The target is a 4Fe-4S ferredoxin-type domain-containing protein from Chloroflexota.

Target sequence: MEISGQRLMSENNGVFIRVDIEESLNEDTELCKLLVESCPVDIFALGDADELTTVAENLDECTLCDICTDAAPGQVQIVKLYRE

Starting antibody Fv, numbered sequentially along each chain: VH: QVQLQQSDAELVKPGASVKISCKASGYTSTYYIMHWVKQKPEQGLEWIGYIIVYRGIPKYNEKFKGKATLTADKSSSTAYMQLNSLTSEDSAVYFCKMNIRGYWGQGTTLTVSS VL: DIVMTQSQKFMSTSLGNRVSVTCKASQNVGNGLAWFQQKPGQSPKTLIYSASNRASGVPDRFTGSGSGTDFTLTINNVQSEDLAEYFCQQMFSRPYTFGGGTKLEIK

Structure prediction before any mutation:
Amino acid sequence: MEISGQRLMSENNGVFIRVDIEESLNEDTELCKLLVESCPVDIFALGDADELTTVAENLDECTLCDICTDAAPGQVQIVKLYRE
Amino acid sequence: QVQLQQSDAELVKPGASVKISCKASGYTSTYYIMHWVKQKPEQGLEWIGYIIVYRGIPKYNEKFKGKATLTADKSSSTAYMQLNSLTSEDSAVYFCKMNIRGYWGQGTTLTVSS
Amino acid sequence: DIVMTQSQKFMSTSLGNRVSVTCKASQNVGNGLAWFQQKPGQSPKTLIYSASNRASGVPDRFTGSGSGTDFTLTINNVQSEDLAEYFCQQMFSRPYTFGGGTKLEIK
Repeated sequence: MEISGQRLMSENNGVFIRVDIEESLNEDTELCKLLVESCPVDIFALGDADELTTVAENLDECTLCDICTDAAPGQVQIVKLYRE
Repeated sequence: QVQLQQSDAELVKPGASVKISCKASGYTSTYYIMHWVKQKPEQGLEWIGYIIVYRGIPKYNEKFKGKATLTADKSSSTAYMQLNSLTSEDSAVYFCKMNIRGYWGQGTTLTVSS
Repeated sequence: DIVMTQSQKFMSTSLGNRVSVTCKASQNVGNGLAWFQQKPGQSPKTLIYSASNRASGVPDRFTGSGSGTDFTLTINNVQSEDLAEYFCQQMFSRPYTFGGGTKLEIK
């Protein structure tokens, strides 16, 4: 039941948002490819070992469209870094 | 190469339901998102929704909630769209499209004849 | 809903010319914009995604540019097979809305 006890999240900071990626996601290469192909503003890319990374210059283009969180629930989170 | 094959054209009466299929071939993964799009000759294109195939989770344009139901069968690599309570306004060509960057199906013409 | 406007419904050009198809969003959509080509009697084909990235197999004479609210699809060295209708679509915010289309004629 513990979300954080067995899970490592990498944090990828923009100015307005942070993208949190569960480290175990990188074991699922097909899901990583889907996330790259599904983001309408290209905030994801694959690294040299097909691991999921973010494209820093695109992070603040994120629209909170929910495609990535729908595709990888609990494994990808978008965190607002500002109060609304 | 990836190909999306949609089911044949349908001629149906008002009030009926129809289920349009979209079979993916040449793609061995269940990790894709299938979008559905409606095209009417004079009204252009409308996005209906998508389904995250490997999870079976659909998301809809609010205009199509209650009208369309999106499902998928991973074992047959087939996505489905069911349209309910058909009226003449539902007469259109319906397309499936794989992912943002991907391929479009050939289209399925639905004619609702009163 | 975000309204996508293609102000030119019809355009006419000659072989070898350069033509630009425009698309304007009612609000900022970042680079979340795609371009599609639909030839008569056919399904659409994806040309451009993320405003400027060509889809696989698309000739380099098709280029996408712009961001925010103003987007352009440029077709250089127009060929006879480019006779089609061209649509933009924003993928920024649900529902993902399309432009009204621009029909290109080649004289």

All structures and binding effects here are computed predictions, not experimental measurements.

## Variant 1

Heavy R55→Y/heavy I100→T/light F92→A alters CDR-H2, CDR-H3 and CDR-L3 of the starting design, which has no reliable pose from which to read contacts. Computed binding goes up sharply, and this becomes the running best.

Heavy Y55 lies against target P73 and hydrogen-bonds to Q75. Heavy T100 hydrogen-bonds to the backbone of target S38, which an isoleucine side chain cannot do. Light A92 meets target T63 through packing and a backbone hydrogen bond. Any of the three could contribute.

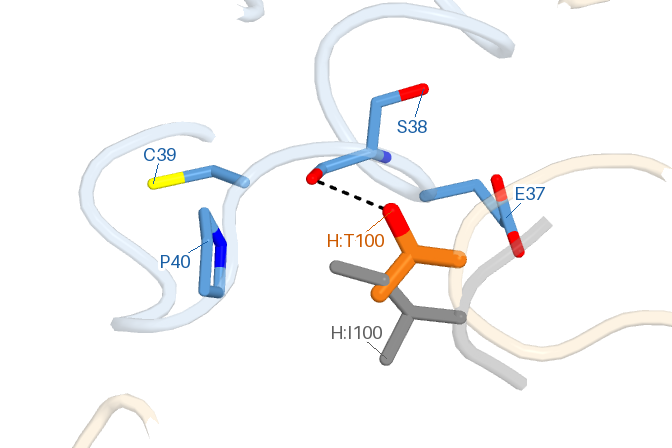
Heavy I100→T near target E37, S38, C39 and P40, with the old side chain gray, the new one orange and target residues blue. Here and below, any dashes link polar atoms that lie close in one sampled model; a bond that most other predictions lack is treated as absent in the text.

## Variant 2

Heavy Y50→D/heavy N99→Y/light M91→F replaces residues touching target I67 and D70, E37, and P40, respectively. The combination is predicted to destabilize the complex severely.

No reliable pose remains. An aspartate facing target D70 may be repelled, and the two new rings may crowd the interface.

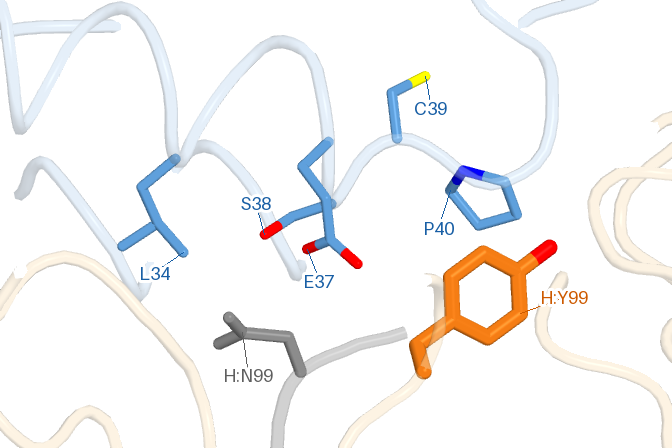
Heavy N99→Y, overlaid on the earlier design's pose, near target L34, E37, S38 and P40.

## Variant 3

Heavy Y31→F removes a CDR-H1 hydroxyl that hydrogen-bonds to target D28, keeping the ring that contacts D28, E30, L31 and L34. Computed binding is essentially unchanged, and tyrosine stays.

Phenylalanine keeps all that packing, though the hydrogen bond goes, as does heavy N99's contact with target E37. The hydroxyl appears dispensable.

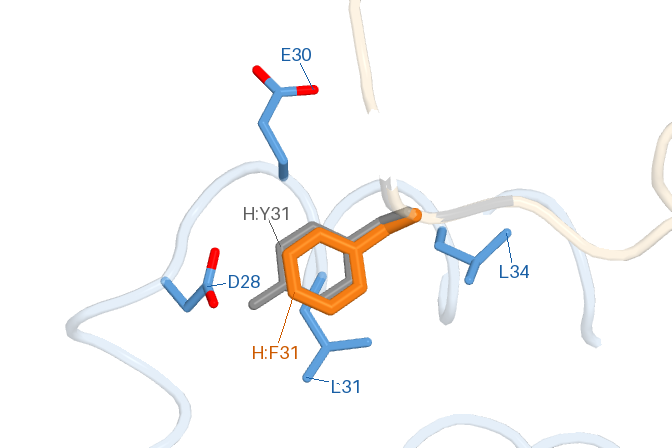
Heavy Y31→F beside target D28, E30, L31 and L34.

## Variant 4

In heavy I52→L/light G30→E/light S50→T, the original isoleucine rests on target D70 and A71, the glycine grazes E61, and the serine hydrogen-bonds to D42 and the P40 backbone. The set is computed to be highly unfavorable.

The model cannot place this variant with confidence. Glutamate near target E61 may be repelled, although either conservative change could also spoil a close fit.

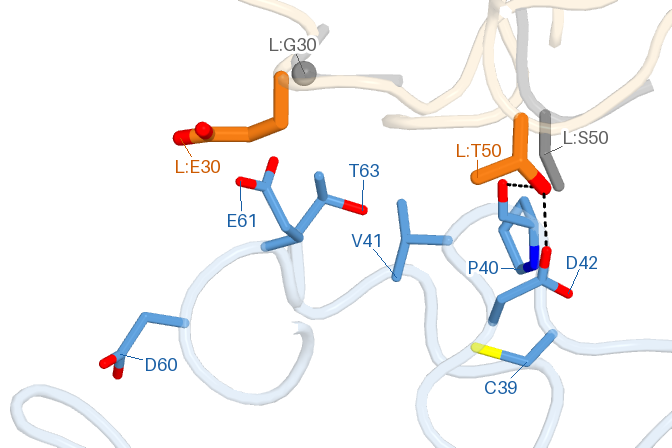
Light S50→T/light G30→E near target P40, D42, D60 and E61.

## Variant 5

Heavy N99→V/light G30→A/light G32→M replaces the asparagine against target E37 and two CDR-L1 glycines, which skim target E61 and P40/V41, respectively. Computed binding goes down steeply.

With no dependable pose, the cause is uncertain. Methionine may need more room than light position 32 offers.

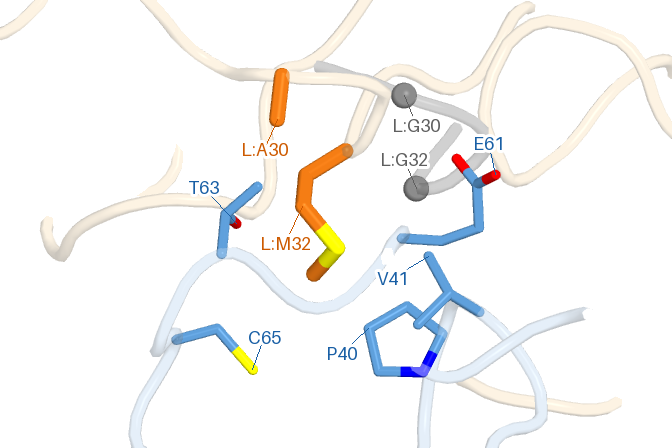
Light G32→M/light G30→A near target P40, V41 and E61.

## Variant 6

Light A92→F restores the starting residue where alanine touches target T63 and forms a backbone hydrogen bond with it. This single change is predicted to destabilize the complex greatly.

Phenylalanine still contacts target T63, but the hydrogen bond disappears, and a new one from light N31 to target E61 does not compensate. The ring probably holds the backbone away, suggesting that alanine accounts for part of the first variant's gain.

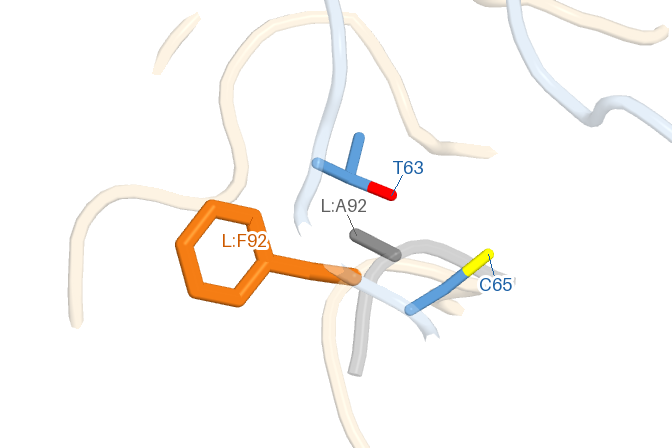
Light A92→F beside target T63 and C65.

## Variant 7

Heavy Y50→F/heavy I57→L makes two conservative CDR-H2 changes. The tyrosine packs against target I67 and D70 and hydrogen-bonds to D70, while the isoleucine has no consistent contact. The pair is computed to be strongly unfavorable.

The pose becomes unreliable. Losing the hydroxyl's bond to target D70 is the likelier cause, but an indirect effect of leucine remains possible.

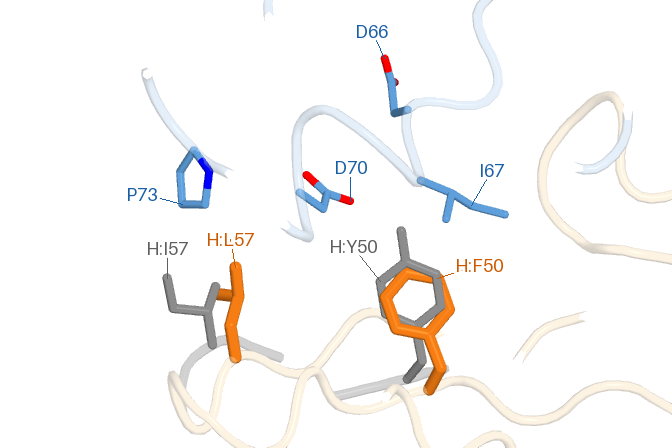
Heavy Y50→F/heavy I57→L near target D66, I67, D70 and P73.

## Variant 8

Heavy R101→V replaces a CDR-H3 arginine that forms a salt bridge with target D42, lies against E37 and hydrogen-bonds to the V36 and E37 backbones. Computed binding goes down.

Valine makes no lasting contact, and heavy N99 leaves target E37, although light N31 gains a hydrogen bond to target E61. A short, neutral side chain presumably cannot serve this cluster of oxygens.

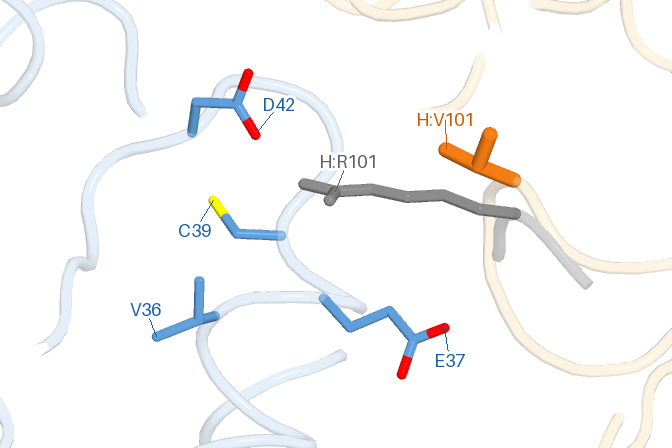
Heavy R101→V near target V36, E37, C39 and D42.

## Variant 9

Heavy T100→D/heavy R101→K changes both the threonine bonded to the target S38 backbone and that same arginine. The pair is predicted to destabilize the complex.

Lysine keeps the target D42 salt bridge and V36 hydrogen bond but loses the bond to E37. Aspartate touches target S38 without hydrogen-bonding. Light N31 and Y49 gain contacts with target E61 and D42, respectively, but the lost backbone bonds probably matter more.

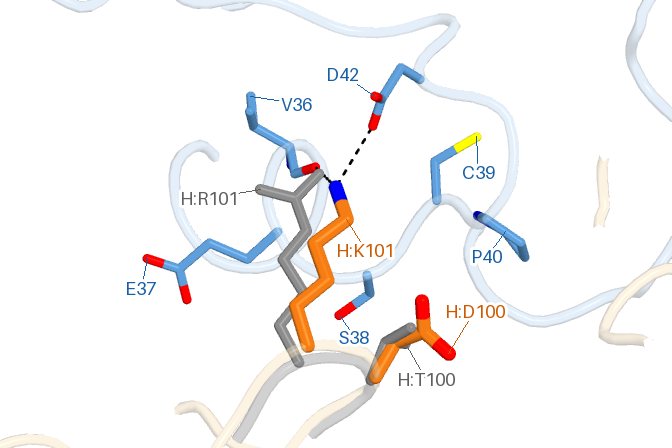
Heavy T100→D/heavy R101→K near target V36, E37, S38 and D42.

## Variant 10

Heavy Y32→I/heavy T100→S changes a CDR-H1 residue that brushes target L34, along with the threonine at target S38. Computed binding holds about level, so the running best stands.

Isoleucine is just as peripheral, and serine preserves both the packing and the backbone hydrogen bond. A small hydroxyl side chain seems sufficient at heavy 100.

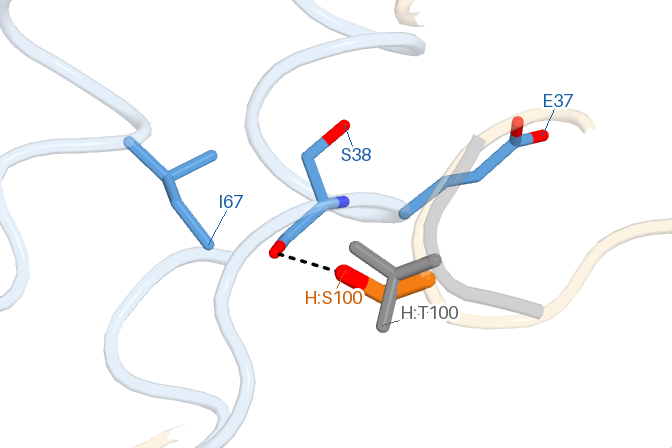
Heavy T100→S near target E37, S38 and I67.

## Variant 11

Light N31→K adds a positive charge in CDR-L1, where asparagine only grazes target P40, V41 and E61. The change is computed to be favorable and joins the running best.

Lysine's contacts are equally faint, so they do not explain the gain. Longer-range attraction to this acidic surface is plausible.

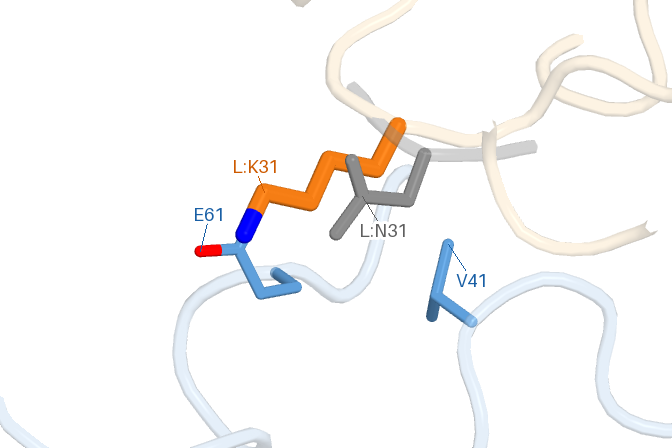
Light N31→K near target V41 and E61.

## Variant 12

Heavy Y32→F/heavy Y50→N/light A92→M changes the residues at the edge of target L34, against I67 and D70, and against T63, respectively. Computed binding goes down by a wide margin.

No credible pose emerges. Removing the tyrosine at heavy 50 and enlarging light 92 both echo earlier losses, and either could be responsible.

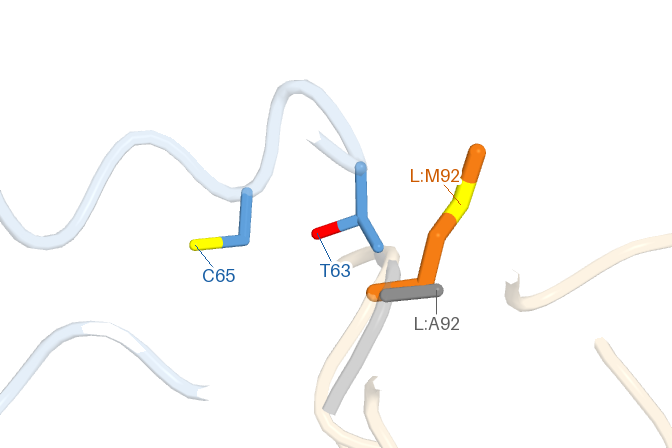
Light A92→M beside target T63 and C65.

## Variant 13

Heavy Y50→S/heavy N99→S shortens two side chains, which in the running best hydrogen-bond to target D70 and E37, respectively. Together they are predicted to destabilize the complex heavily.

The binder has no well-supported placement. Serine retains a hydroxyl at heavy 50 but probably lacks tyrosine's reach, and the change at heavy 99 may add to the loss.

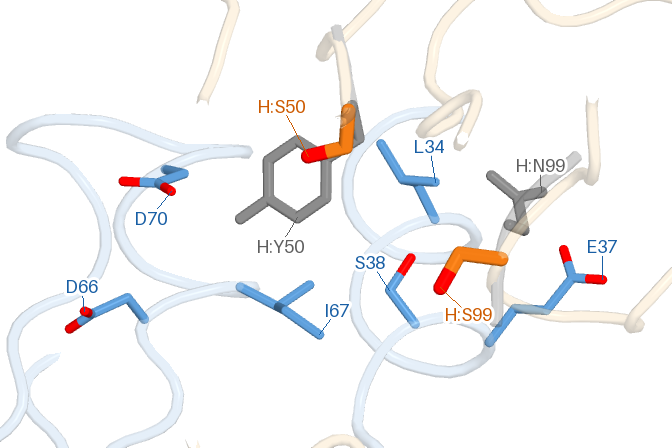
Heavy Y50→S/heavy N99→S, overlaid on the earlier design's pose, near target E37, S38, I67 and D70.

## Variant 14

Heavy S29→G/heavy Y50→M/heavy Y55→G replaces residues contacting target E30, I67 and D70, and P73 and Q75, respectively. The result is computed to be very unfavorable.

Heavy G29 and M50 only skim target E30 and D70, and heavy G55 has no persistent contact. The loss probably reflects thinner packing and missing hydrogen bonds across these sites.

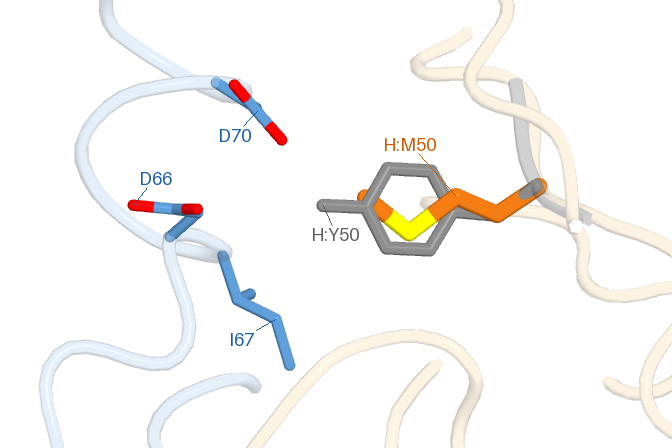
Heavy Y50→M near target D66, I67 and D70.

## Variant 15

Heavy S29→R/light S50→P replaces one serine against target E30 and another, in CDR-L2, that hydrogen-bonds to the target P40 backbone. Computed binding goes down.

Arginine contacts target K33 and forms a salt bridge with E37. Proline packs against target P40, V41 and D42 but cannot donate a hydrogen bond. Heavy N99 and R101 also lose their hydrogen bonds to target E37, and heavy Y55 its bond to Q75. The new contacts apparently do not repay these losses.

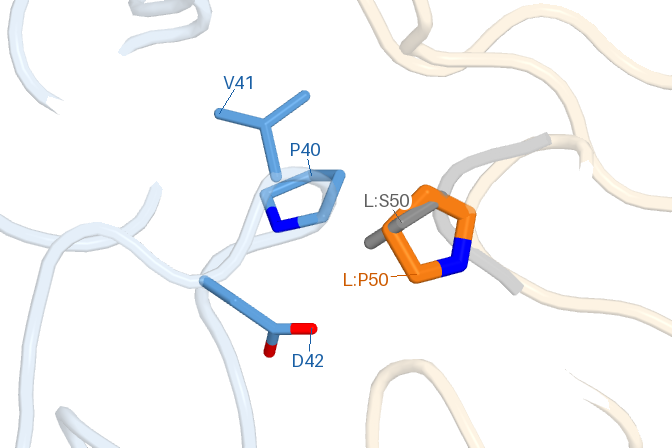
Light S50→P beside target P40, V41 and D42.

## Variant 16

Light G30→R/light Y96→F changes a glycine with no stable contact in the running best and a CDR-L3 tyrosine that touches target I67 and hydrogen-bonds to the C65 backbone. The pair is predicted to stabilize the complex and is kept.

Arginine hydrogen-bonds to the target D60 backbone and lies along E61 and T63, while phenylalanine packs against C65 and I67. Light K31 and S50 gain hydrogen bonds to target E61 and D42, respectively, while heavy Y55 and N99 lose theirs to Q75 and E37. Added positive charge probably suits this acidic loop, but neither change is tested alone.

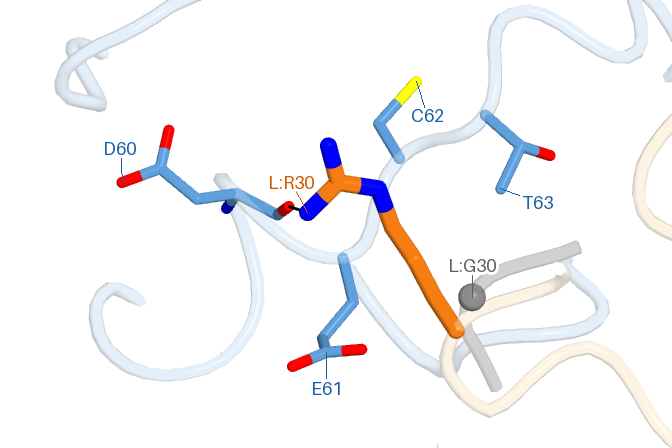
Light G30→R beside target D60, E61, C62 and T63.

## The resulting design

Variant 16 is the best overall, with a confidently modelled interface and computed binding far above the start. It carries heavy R55→Y/I100→T and light G30→R/N31→K/F92→A/Y96→F.

Final sequence: VH: QVQLQQSDAELVKPGASVKISCKASGYTSTYYIMHWVKQKPEQGLEWIGYIIVYYGIPKYNEKFKGKATLTADKSSSTAYMQLNSLTSEDSAVYFCKMNTRGYWGQGTTLTVSS VL: DIVMTQSQKFMSTSLGNRVSVTCKASQNVRKGLAWFQQKPGQSPKTLIYSASNRASGVPDRFTGSGSGTDFTLTINNVQSEDLAEYFCQQMASRPFTFGGGTKLEIK

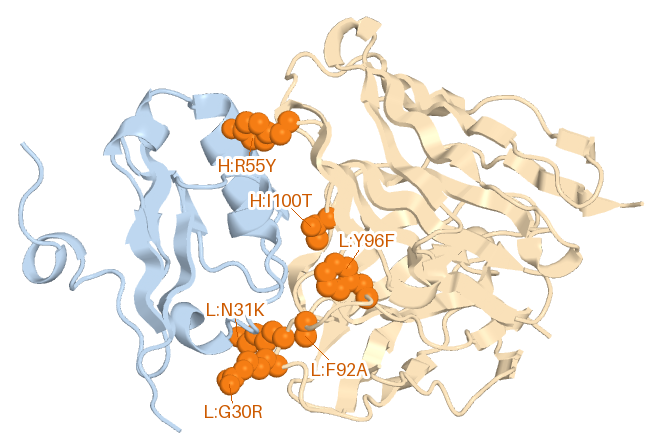
The final complex, with the target pale blue, the binder pale orange and side chains that differ from the start as orange spheres.

## What the target wants

The predictions favor positive charge facing the target's acidic loops: arginine at heavy 101 for D42 and the V36/E37 backbone, and arginine and lysine at light 30 and 31 near D60 and E61. Heavy K59 and light R94 also form salt bridges with target D70, though neither is varied.

They favor small residues where the chains come close: alanine at light 92 against target T63, threonine or serine at heavy 100 for the S38 backbone, and serine at light 50 for P40 and D42.

Rings supply much of the modelled packing. Tyrosine or phenylalanine serves at heavy 31 against target L31 and L34, while heavy Y55 covers P73 and light F96 covers C65 and I67. Heavy Y50, at target I67 and D70, looks especially worth keeping: every variant replacing it shows a large predicted loss, although each includes other changes.

The predictions argue most directly against bulk at light 92 and a short, neutral residue at heavy 101. From combined changes only, they also discourage replacing heavy N99, adding acidic side chains at the interface, and trading away backbone hydrogen bonds around target E37 to P40 for new contacts.